A tyrosine projects from a helix of the target, flanked by an alanine, a valine and two leucines. Beside this hydrophobic face lie a short stretch of sheet bearing aspartates and several loops. The target is a nucleotidyltransferase domain-containing protein from an Acidobacteriota bacterium, and the binder is a nanobody. Every structure and effect on binding described here is a plausible computed guess, and none has been measured.

Target sequence: MKKNAKEIQSLCRQIVENFNPQKIILFGSHAYGKPNEDSDVDLLVIMPFEGDNAYKGVEILLSLKTKIPLDLLVRTSEQVGARIEMEDFFMREIMEQGKVLYESDNARMG

Starting nanobody: QVQLQESGGGLVQPGGSLRLSCAASGSISSINLMGWYRQTPGNQRELVATIFTDGKAFYADSLKGRFTISRENAENTVYLQMNSLKPEDTAIYYCKYFGFRRGGGPNSYWGQGTQVTVSS

Predicted structure:
Amino acid sequence: MKKNAKEIQSLCRQIVENFNPQKIILFGSHAYGKPNEDSDVDLLVIMPFEGDNAYKGVEILLSLKTKIPLDLLVRTSEQVGARIEMEDFFMREIMEQGKVLYESDNARMG
Amino acid sequence: QVQLQESGGGLVQPGGSLRLSCAASGSISSINLMGWYRQTPGNQRELVATIFTDGKAFYADSLKGRFTISRENAENTVYLQMNSLKPEDTAIYYCKYFGFRRGGGPNSYWGQGTQVTVSS
């Protein structure tokens, strides 16, 4: 089990309970790199919302209790799709190599 | 690479004020988020306040307007004005930078922390 696995699961549950996302994906060093004590946990939260992506991310971050460094990215599914169609390398890496921690339907429980 | 230098901590009496500063240097993205977290012994690190390059600021509810974050973009420096300090505010205060690499991926960095002690 990875060093922060229990805390990551706790963060995931908190986000699901309070924001009802469509998907949560772990990316970065904790998903496909070599994390250390100073590595931030990187999460992509896919959910419907209006307004600025980064502002929504901070609103979610302020609602969480966390014992580990955490970076949140929040996107709508439409925004993810648009970036993939633009061949955005960063978003493709997350969707192809990221670890899905939560999906909203039973067929994709991961 | 981004390096962060915090300053302004110290010992202050209850009811007093302190102003923390954090200067960022290195490869600073034009759009970034800088802010302050704090950590007390035996407890979780918690977000105190954060501010975007456009000036939009966010605060933890527990502070109830006692703290104000601001930034000077020309100097890549953020400030935390802490008023009406209470013993509960005693903590190590860490600056955090969240921005983007030239390749588009996010990057974040932490400062080394500055001690704030509120005690009679």

Residues are numbered sequentially along each chain, without an antibody numbering scheme. At the outset, the nanobody's CDR2 covers the helix around that tyrosine, Tyr55, while CDR3 reaches target Asp40, Asp71 and Phe90. Framework residues also touch the target. Each mutant is compared with the parent sequence, meaning the best design up to that point.

## Mutant F52Y

The CDR2 mutation F52Y gives a predicted loss. In the parent sequence, Phe52 lies against Ala54, Tyr55 and Val58 of the target helix. Tyrosine adds only a hydroxyl, yet the mutant cannot be placed on the target with confidence. A polar tip may be awkward on this largely nonpolar patch, and Phe52 stays.

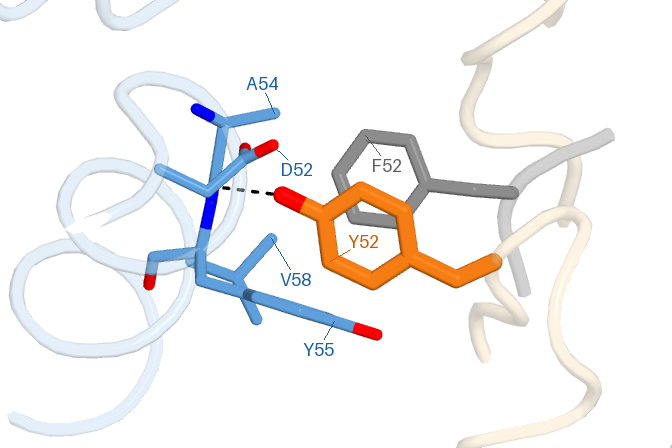
F52Y near target Asp52, Ala54, Tyr55 and Val58, with the old side chain gray, the new one orange and target residues blue. Each close-up shows one of several predicted models, with close polar atoms joined by dashes; only those that persist from model to model count as bonds in the text.

## Mutant F52W

With F52W, computed binding goes down sharply. Tryptophan offers the same three helix residues a wider ring system, but again no reliable complex emerges. The site may have little room for anything beyond a plain phenyl ring, which is retained.

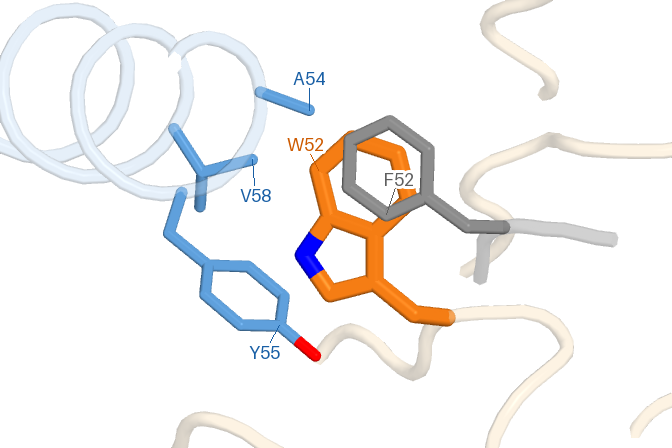
F52W beside target Ala54, Tyr55 and Val58.

## Mutant F58S

F58S, also in CDR2, is far inferior by the score. Binder Phe58 covers target Tyr55, Val58 and Leu62, which lie on successive turns of the helix. Serine is too short and polar to shield such a surface, a likely reason why the mutant's position is uncertain. The mutation is dropped.

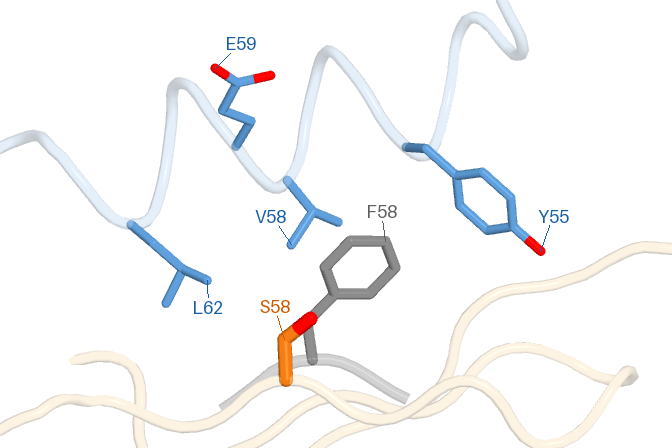
F58S with target Tyr55, Val58, Glu59 and Leu62.

## Mutant G105P

The CDR3 mutation G105P brings a predicted gain. Gly105 only grazes target Phe90, whereas proline rests against its ring. Elsewhere in the loop, binder Phe100 gains a contact with target Ala54. Proline supplies a nonpolar surface and restricts the backbone, so it may both cover Phe90 and steady the loop. This mutant becomes the parent sequence.

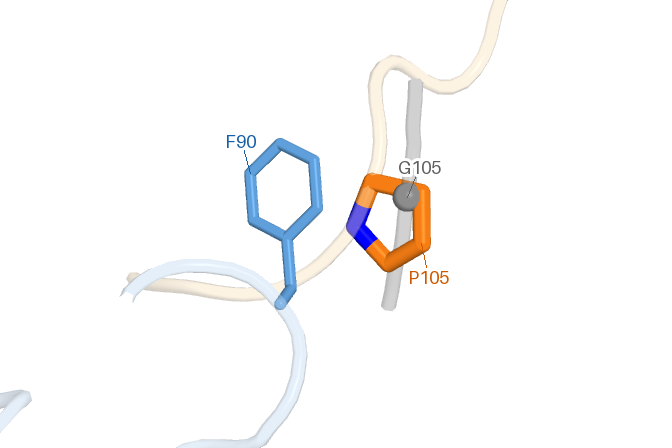
G105P next to target Phe90.

## Mutant D54Y, F58S

Combining D54Y and F58S in CDR2 produces a large predicted loss. In the parent sequence, binder Asp54 hydrogen-bonds to target Tyr55, and Phe58 sits on Val58 and Leu62. The mutant has no dependable placement from which to read new contacts. Since F58S was already very costly alone, little can be learned about Tyr54, and neither mutation is kept.

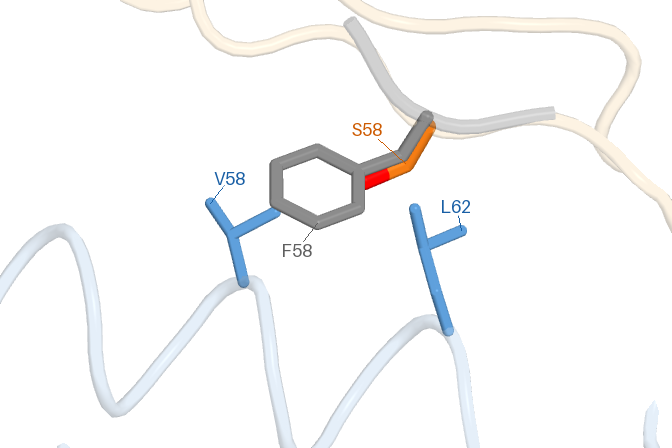
F58S near target Val58 and Leu62, with the mutant laid onto the earlier design's pose.

## Mutant F98M

Computed binding goes up with F98M in CDR3. Both phenylalanine and methionine lie against target Asp71, so the contacts do not explain the difference. A slim, flexible chain may fit more easily beside the aspartate, which also pairs with binder Lys96. Met98 is carried forward.

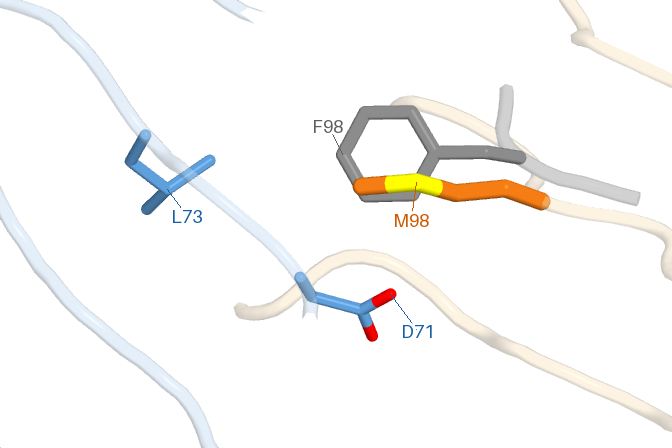
F98M beside target Asp71 and Leu73.

## Mutant F58L, F100Y

The pair F58L in CDR2 and F100Y in CDR3 is superior by the score. Leu58 touches target Leu61 in place of Tyr55, Val58 and Leu62, while Tyr100 keeps the contact that phenylalanine made with Ala54. Unlike serine, leucine preserves a hydrophobic side chain at position 58.

The nanobody also shifts on the target. Its framework Tyr37 now meets target Pro69, Arg45 meets Asp38, and Gln44 leaves Lys67 to hydrogen-bond with Asn4. Binder Leu47 loses target Leu62, and the hydrogen bond from binder Asp54 to Tyr55 disappears. The benefit may lie in this new seating, and it cannot be assigned to either mutation alone. Both enter the parent sequence.

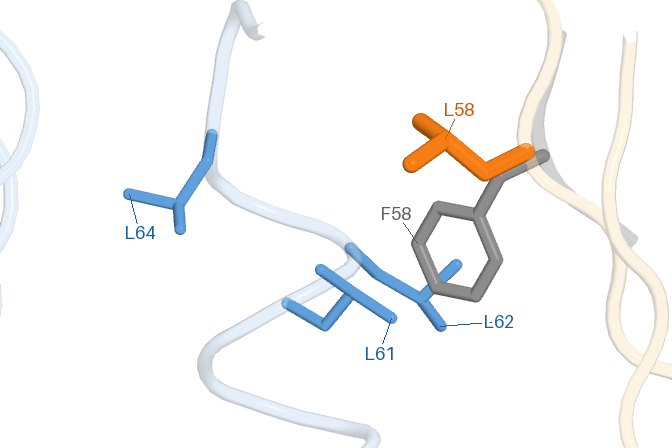
F58L with target Leu61, Leu62 and Leu64, the old binder laid onto the new pose.

## Mutant Y100S

Y100S causes a large predicted loss. Tyr100 rests on target Ala54, but serine makes no lasting contact. The nanobody moves, bringing its Leu47 onto target Leu61 and Leu62 and its Thr50 onto Val58. It gives up the framework contacts with Pro69 and Asp38, along with a backbone hydrogen bond between Leu47 and target Lys67. A ring at position 100 probably helps to hold the whole arrangement in place, and Tyr100 remains.

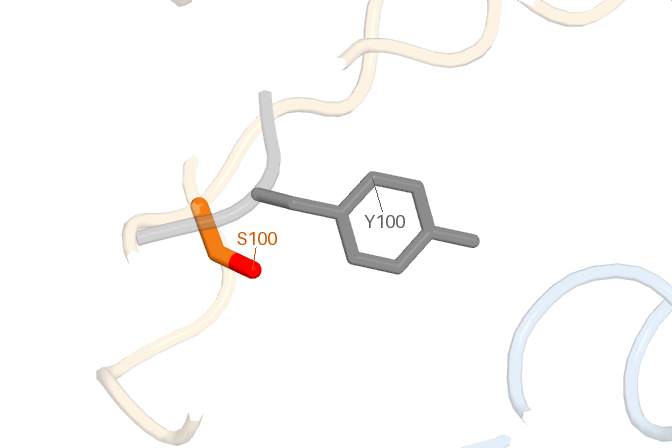
Y100S, with the old binder laid onto the new pose and no target residue near enough to be drawn.

## Mutant F52Y, P105G

When F52Y is joined by the reversion P105G, computed binding falls steeply. Binder residue 52 trades its contact with target Val58 for contacts with Tyr55 and Asp52, including a hydrogen bond to the latter. Gly105 scarcely reaches Phe90. The backbone of binder Gly104 gains a hydrogen bond to target Arg75, while Leu58 loses Leu61.

Each mutation was the less favored choice in an earlier single comparison, so both probably contribute. The new hydrogen bonds apparently fail to repay the lost hydrophobic packing, and the parent sequence stands.

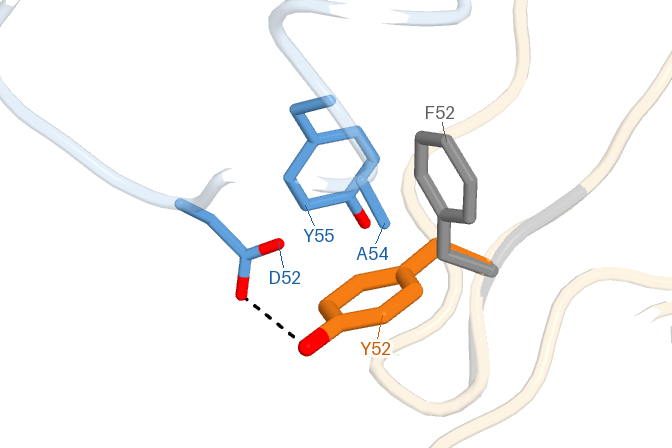
F52Y near target Asp52, Ala54 and Tyr55, the old binder laid onto the new pose.

## Mutant I31Y, K56F

I31Y in CDR1 together with K56F in CDR2 is much inferior by the score. Ile31 touches target Ala54, whereas Tyr31 hydrogen-bonds to Asp52. Lys56 lies along target Leu62, whereas Phe56 turns to Tyr55. The nanobody shifts, gaining contacts with Leu61, Thr66 and Lys67 but losing its framework contacts with Pro69, Asn4 and Asp38. Either new ring might force this move, and the pair is discarded.

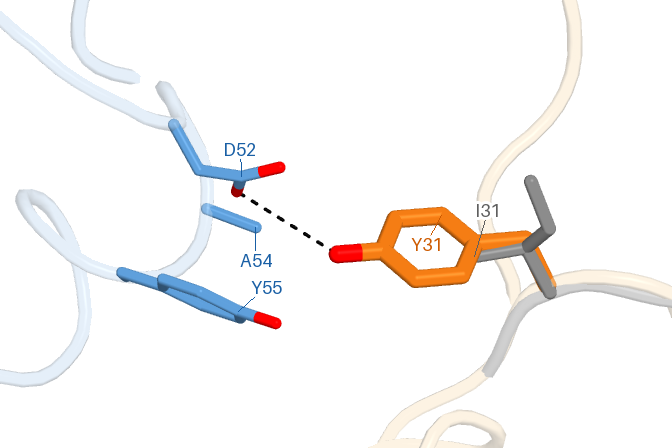
I31Y near target Asp52, Ala54 and Tyr55, the old binder laid onto the new pose.

## Mutant P105Q

A predicted loss follows P105Q. Glutamine still lies against target Phe90, but the hydrogen bond from framework Trp110 to target Asp40 is gone. Touching Phe90 thus seems insufficient. Proline is favored over both glycine and glutamine, which suggests that its rigidity matters, and it is kept.

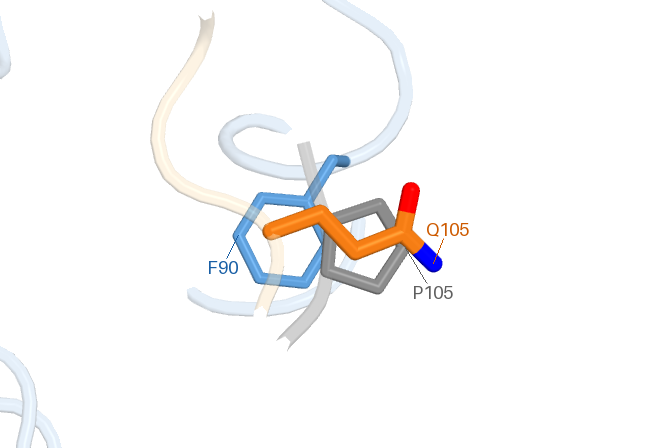
P105Q next to target Phe90.

## Mutant P106M

The CDR3 mutation P106M leaves computed binding essentially unchanged. Pro106 nestles among target Phe27, Asp71, Leu73 and Phe90, and methionine retains only Asp71 and Leu73. Binder Leu58 also loses Leu61, Met98 loses Asp71, and Trp110 loses its hydrogen bond to Asp40. The contacts do not explain why this costs so little. With no advantage for methionine, the parent sequence keeps Pro106.

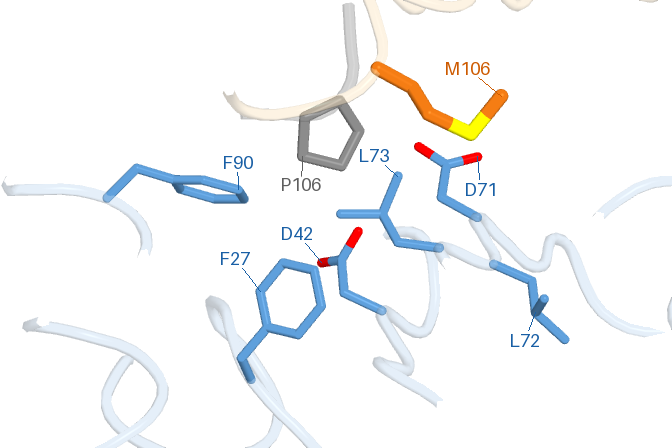
P106M among target Phe27, Asp42, Asp71, Leu72, Leu73 and Phe90.

## Mutant M98K, S108K

Computed binding goes down with the two CDR3 mutations M98K and S108K. Lys98 forms a salt bridge with target Asp71, which methionine simply lay against. Lys108 replaces serine's hydrogen bond to Asp71 with salt bridges to Asp40, Asp42 and Asp71, while Trp110 loses its bond to Asp40.

The charges look complementary, but binder Lys96 already serves this acidic patch. Two more lysines may repel their neighbors and pay heavily for shedding water. Their separate effects are unknown, and neither is adopted.

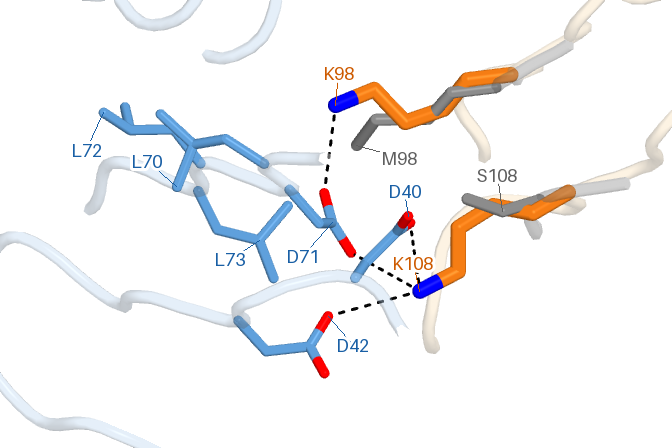
M98K and S108K with target Asp40, Asp42, Leu70, Asp71, Leu72 and Leu73.

## Mutant D54F, M98G

D54F combined with M98G gives a large predicted loss. In the parent sequence, binder Asp54 only brushes target Tyr55, and Met98 lies on Asp71. The mutant's placement is too uncertain to show what replaces these contacts. Glycine could leave a gap and loosen CDR3, or phenylalanine could disturb CDR2. Both are set aside.

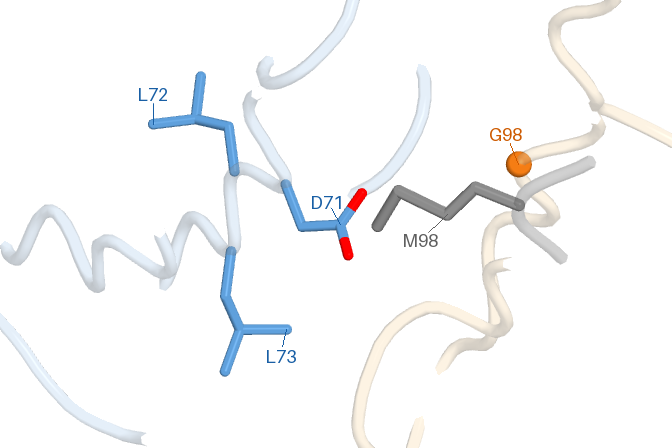
M98G near target Asp71, Leu72 and Leu73.

## Mutant R101S, G103Y

The CDR3 pair R101S and G103Y yields a predicted gain. Residue 101 hardly touches target Arg75, whether it is arginine or serine. Gly103 has only a glancing contact with target Arg83, but Tyr103 packs against it. An aromatic ring suits arginine's long chain and flat, charged end, and removing Arg101 may ease repulsion from both target arginines. Either effect could be responsible, and the two mutations join the parent sequence together.

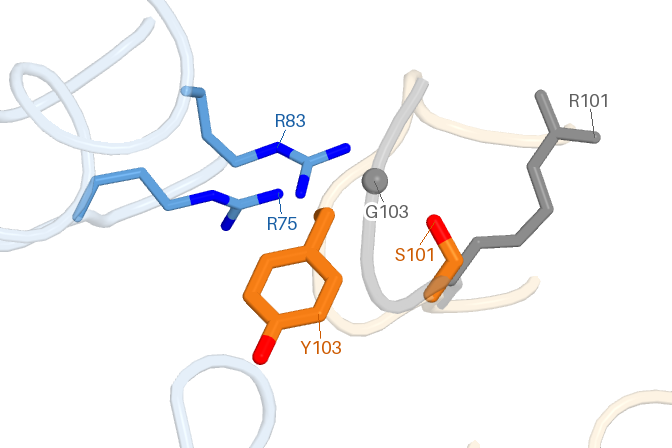
R101S and G103Y with target Arg75 and Arg83.

## Mutant I31N, N107D

With I31N in CDR1 and N107D in CDR3, computed binding drops markedly. Ile31 covers target Ala54 and Tyr55, and asparagine holds neither. Residue 107 has no persistent contact before or after. As the nanobody shifts, it picks up other contacts with Ala54, Leu62 and Lys67, but binder Leu33 leaves Leu61, Tyr37 leaves Pro69, and the backbone bond to Lys67 breaks. Loss of the isoleucine is the more direct explanation, although the added charge may matter too. The parent sequence is unchanged.

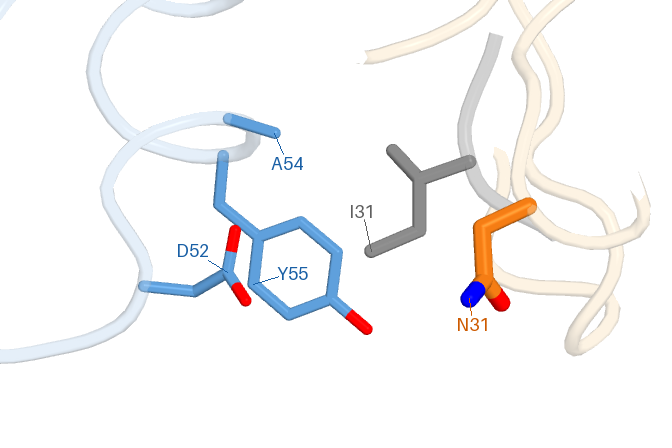
I31N near target Asp52, Ala54 and Tyr55.

## Mutant I31N, T53S

I31N paired with the CDR2 mutation T53S is far inferior by the score. Asn31 again lets go of target Ala54 and Tyr55, and neither threonine nor serine at position 53 holds a steady contact. The nanobody slides toward target Leu62, Thr66 and Lys67, losing the Leu33 and Tyr37 contacts and the salt bridge from Arg45 to Asp38. Similar results with two different companions implicate I31N, although it is never tested alone. This pair is also dropped.

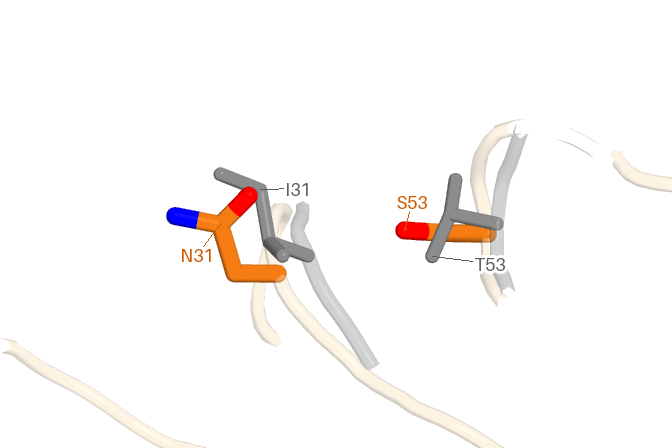
I31N and T53S, with the old binder laid onto the new pose and no target residue near enough to be drawn.

## What the target favors

The best design is the mutant that adds R101S and G103Y to the earlier F58L, F98M, F100Y and G105P. It is far superior to the starting nanobody by the score, and its interface is predicted with confidence.

Final nanobody: QVQLQESGGGLVQPGGSLRLSCAASGSISSINLMGWYRQTPGNQRELVATIFTDGKALYADSLKGRFTISRENAENTVYLQMNSLKPEDTAIYYCKYMGYSRYGPPNSYWGQGTQVTVSS

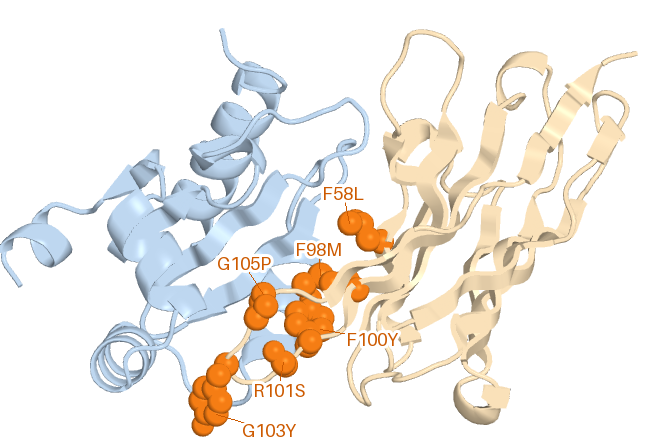
The final complex, with the target pale blue, the binder pale orange and side chains that differ from the start shown as orange spheres.

On the target helix from Ala54 to Leu62, the predictions favor close hydrophobic cover. Binder position 52 prefers phenylalanine to tyrosine or tryptophan, and position 100 prefers an aromatic ring to serine. Position 58 takes a sizeable nonpolar side chain, here a leucine that joins Leu33 on target Leu61. Isoleucine appears to suit position 31, though that evidence comes only from double mutants.

At target Asp40 and Asp71, the favored arrangement is a single lysine, Lys96, with neutral Met98 and Ser108 beside it. Toward Phe90, position 105 favors proline, while position 106 accepts proline or methionine. Tyr103 on target Arg83 is favored in combination with Ser101. The framework completes the modelled interface, with Tyr37 on target Pro69, Gln44 on Asn4, Arg45 on Asp38 and the Leu47 backbone on Lys67.

The predictions argue against small polar residues in place of the hydrophobic ones that cover the helix, against a more flexible residue at position 105, and against crowding the aspartates with lysines. Several mutants gain hydrogen bonds or salt bridges and still lose computed binding, so a new polar contact is a poor guide when it displaces existing packing or unseats the framework.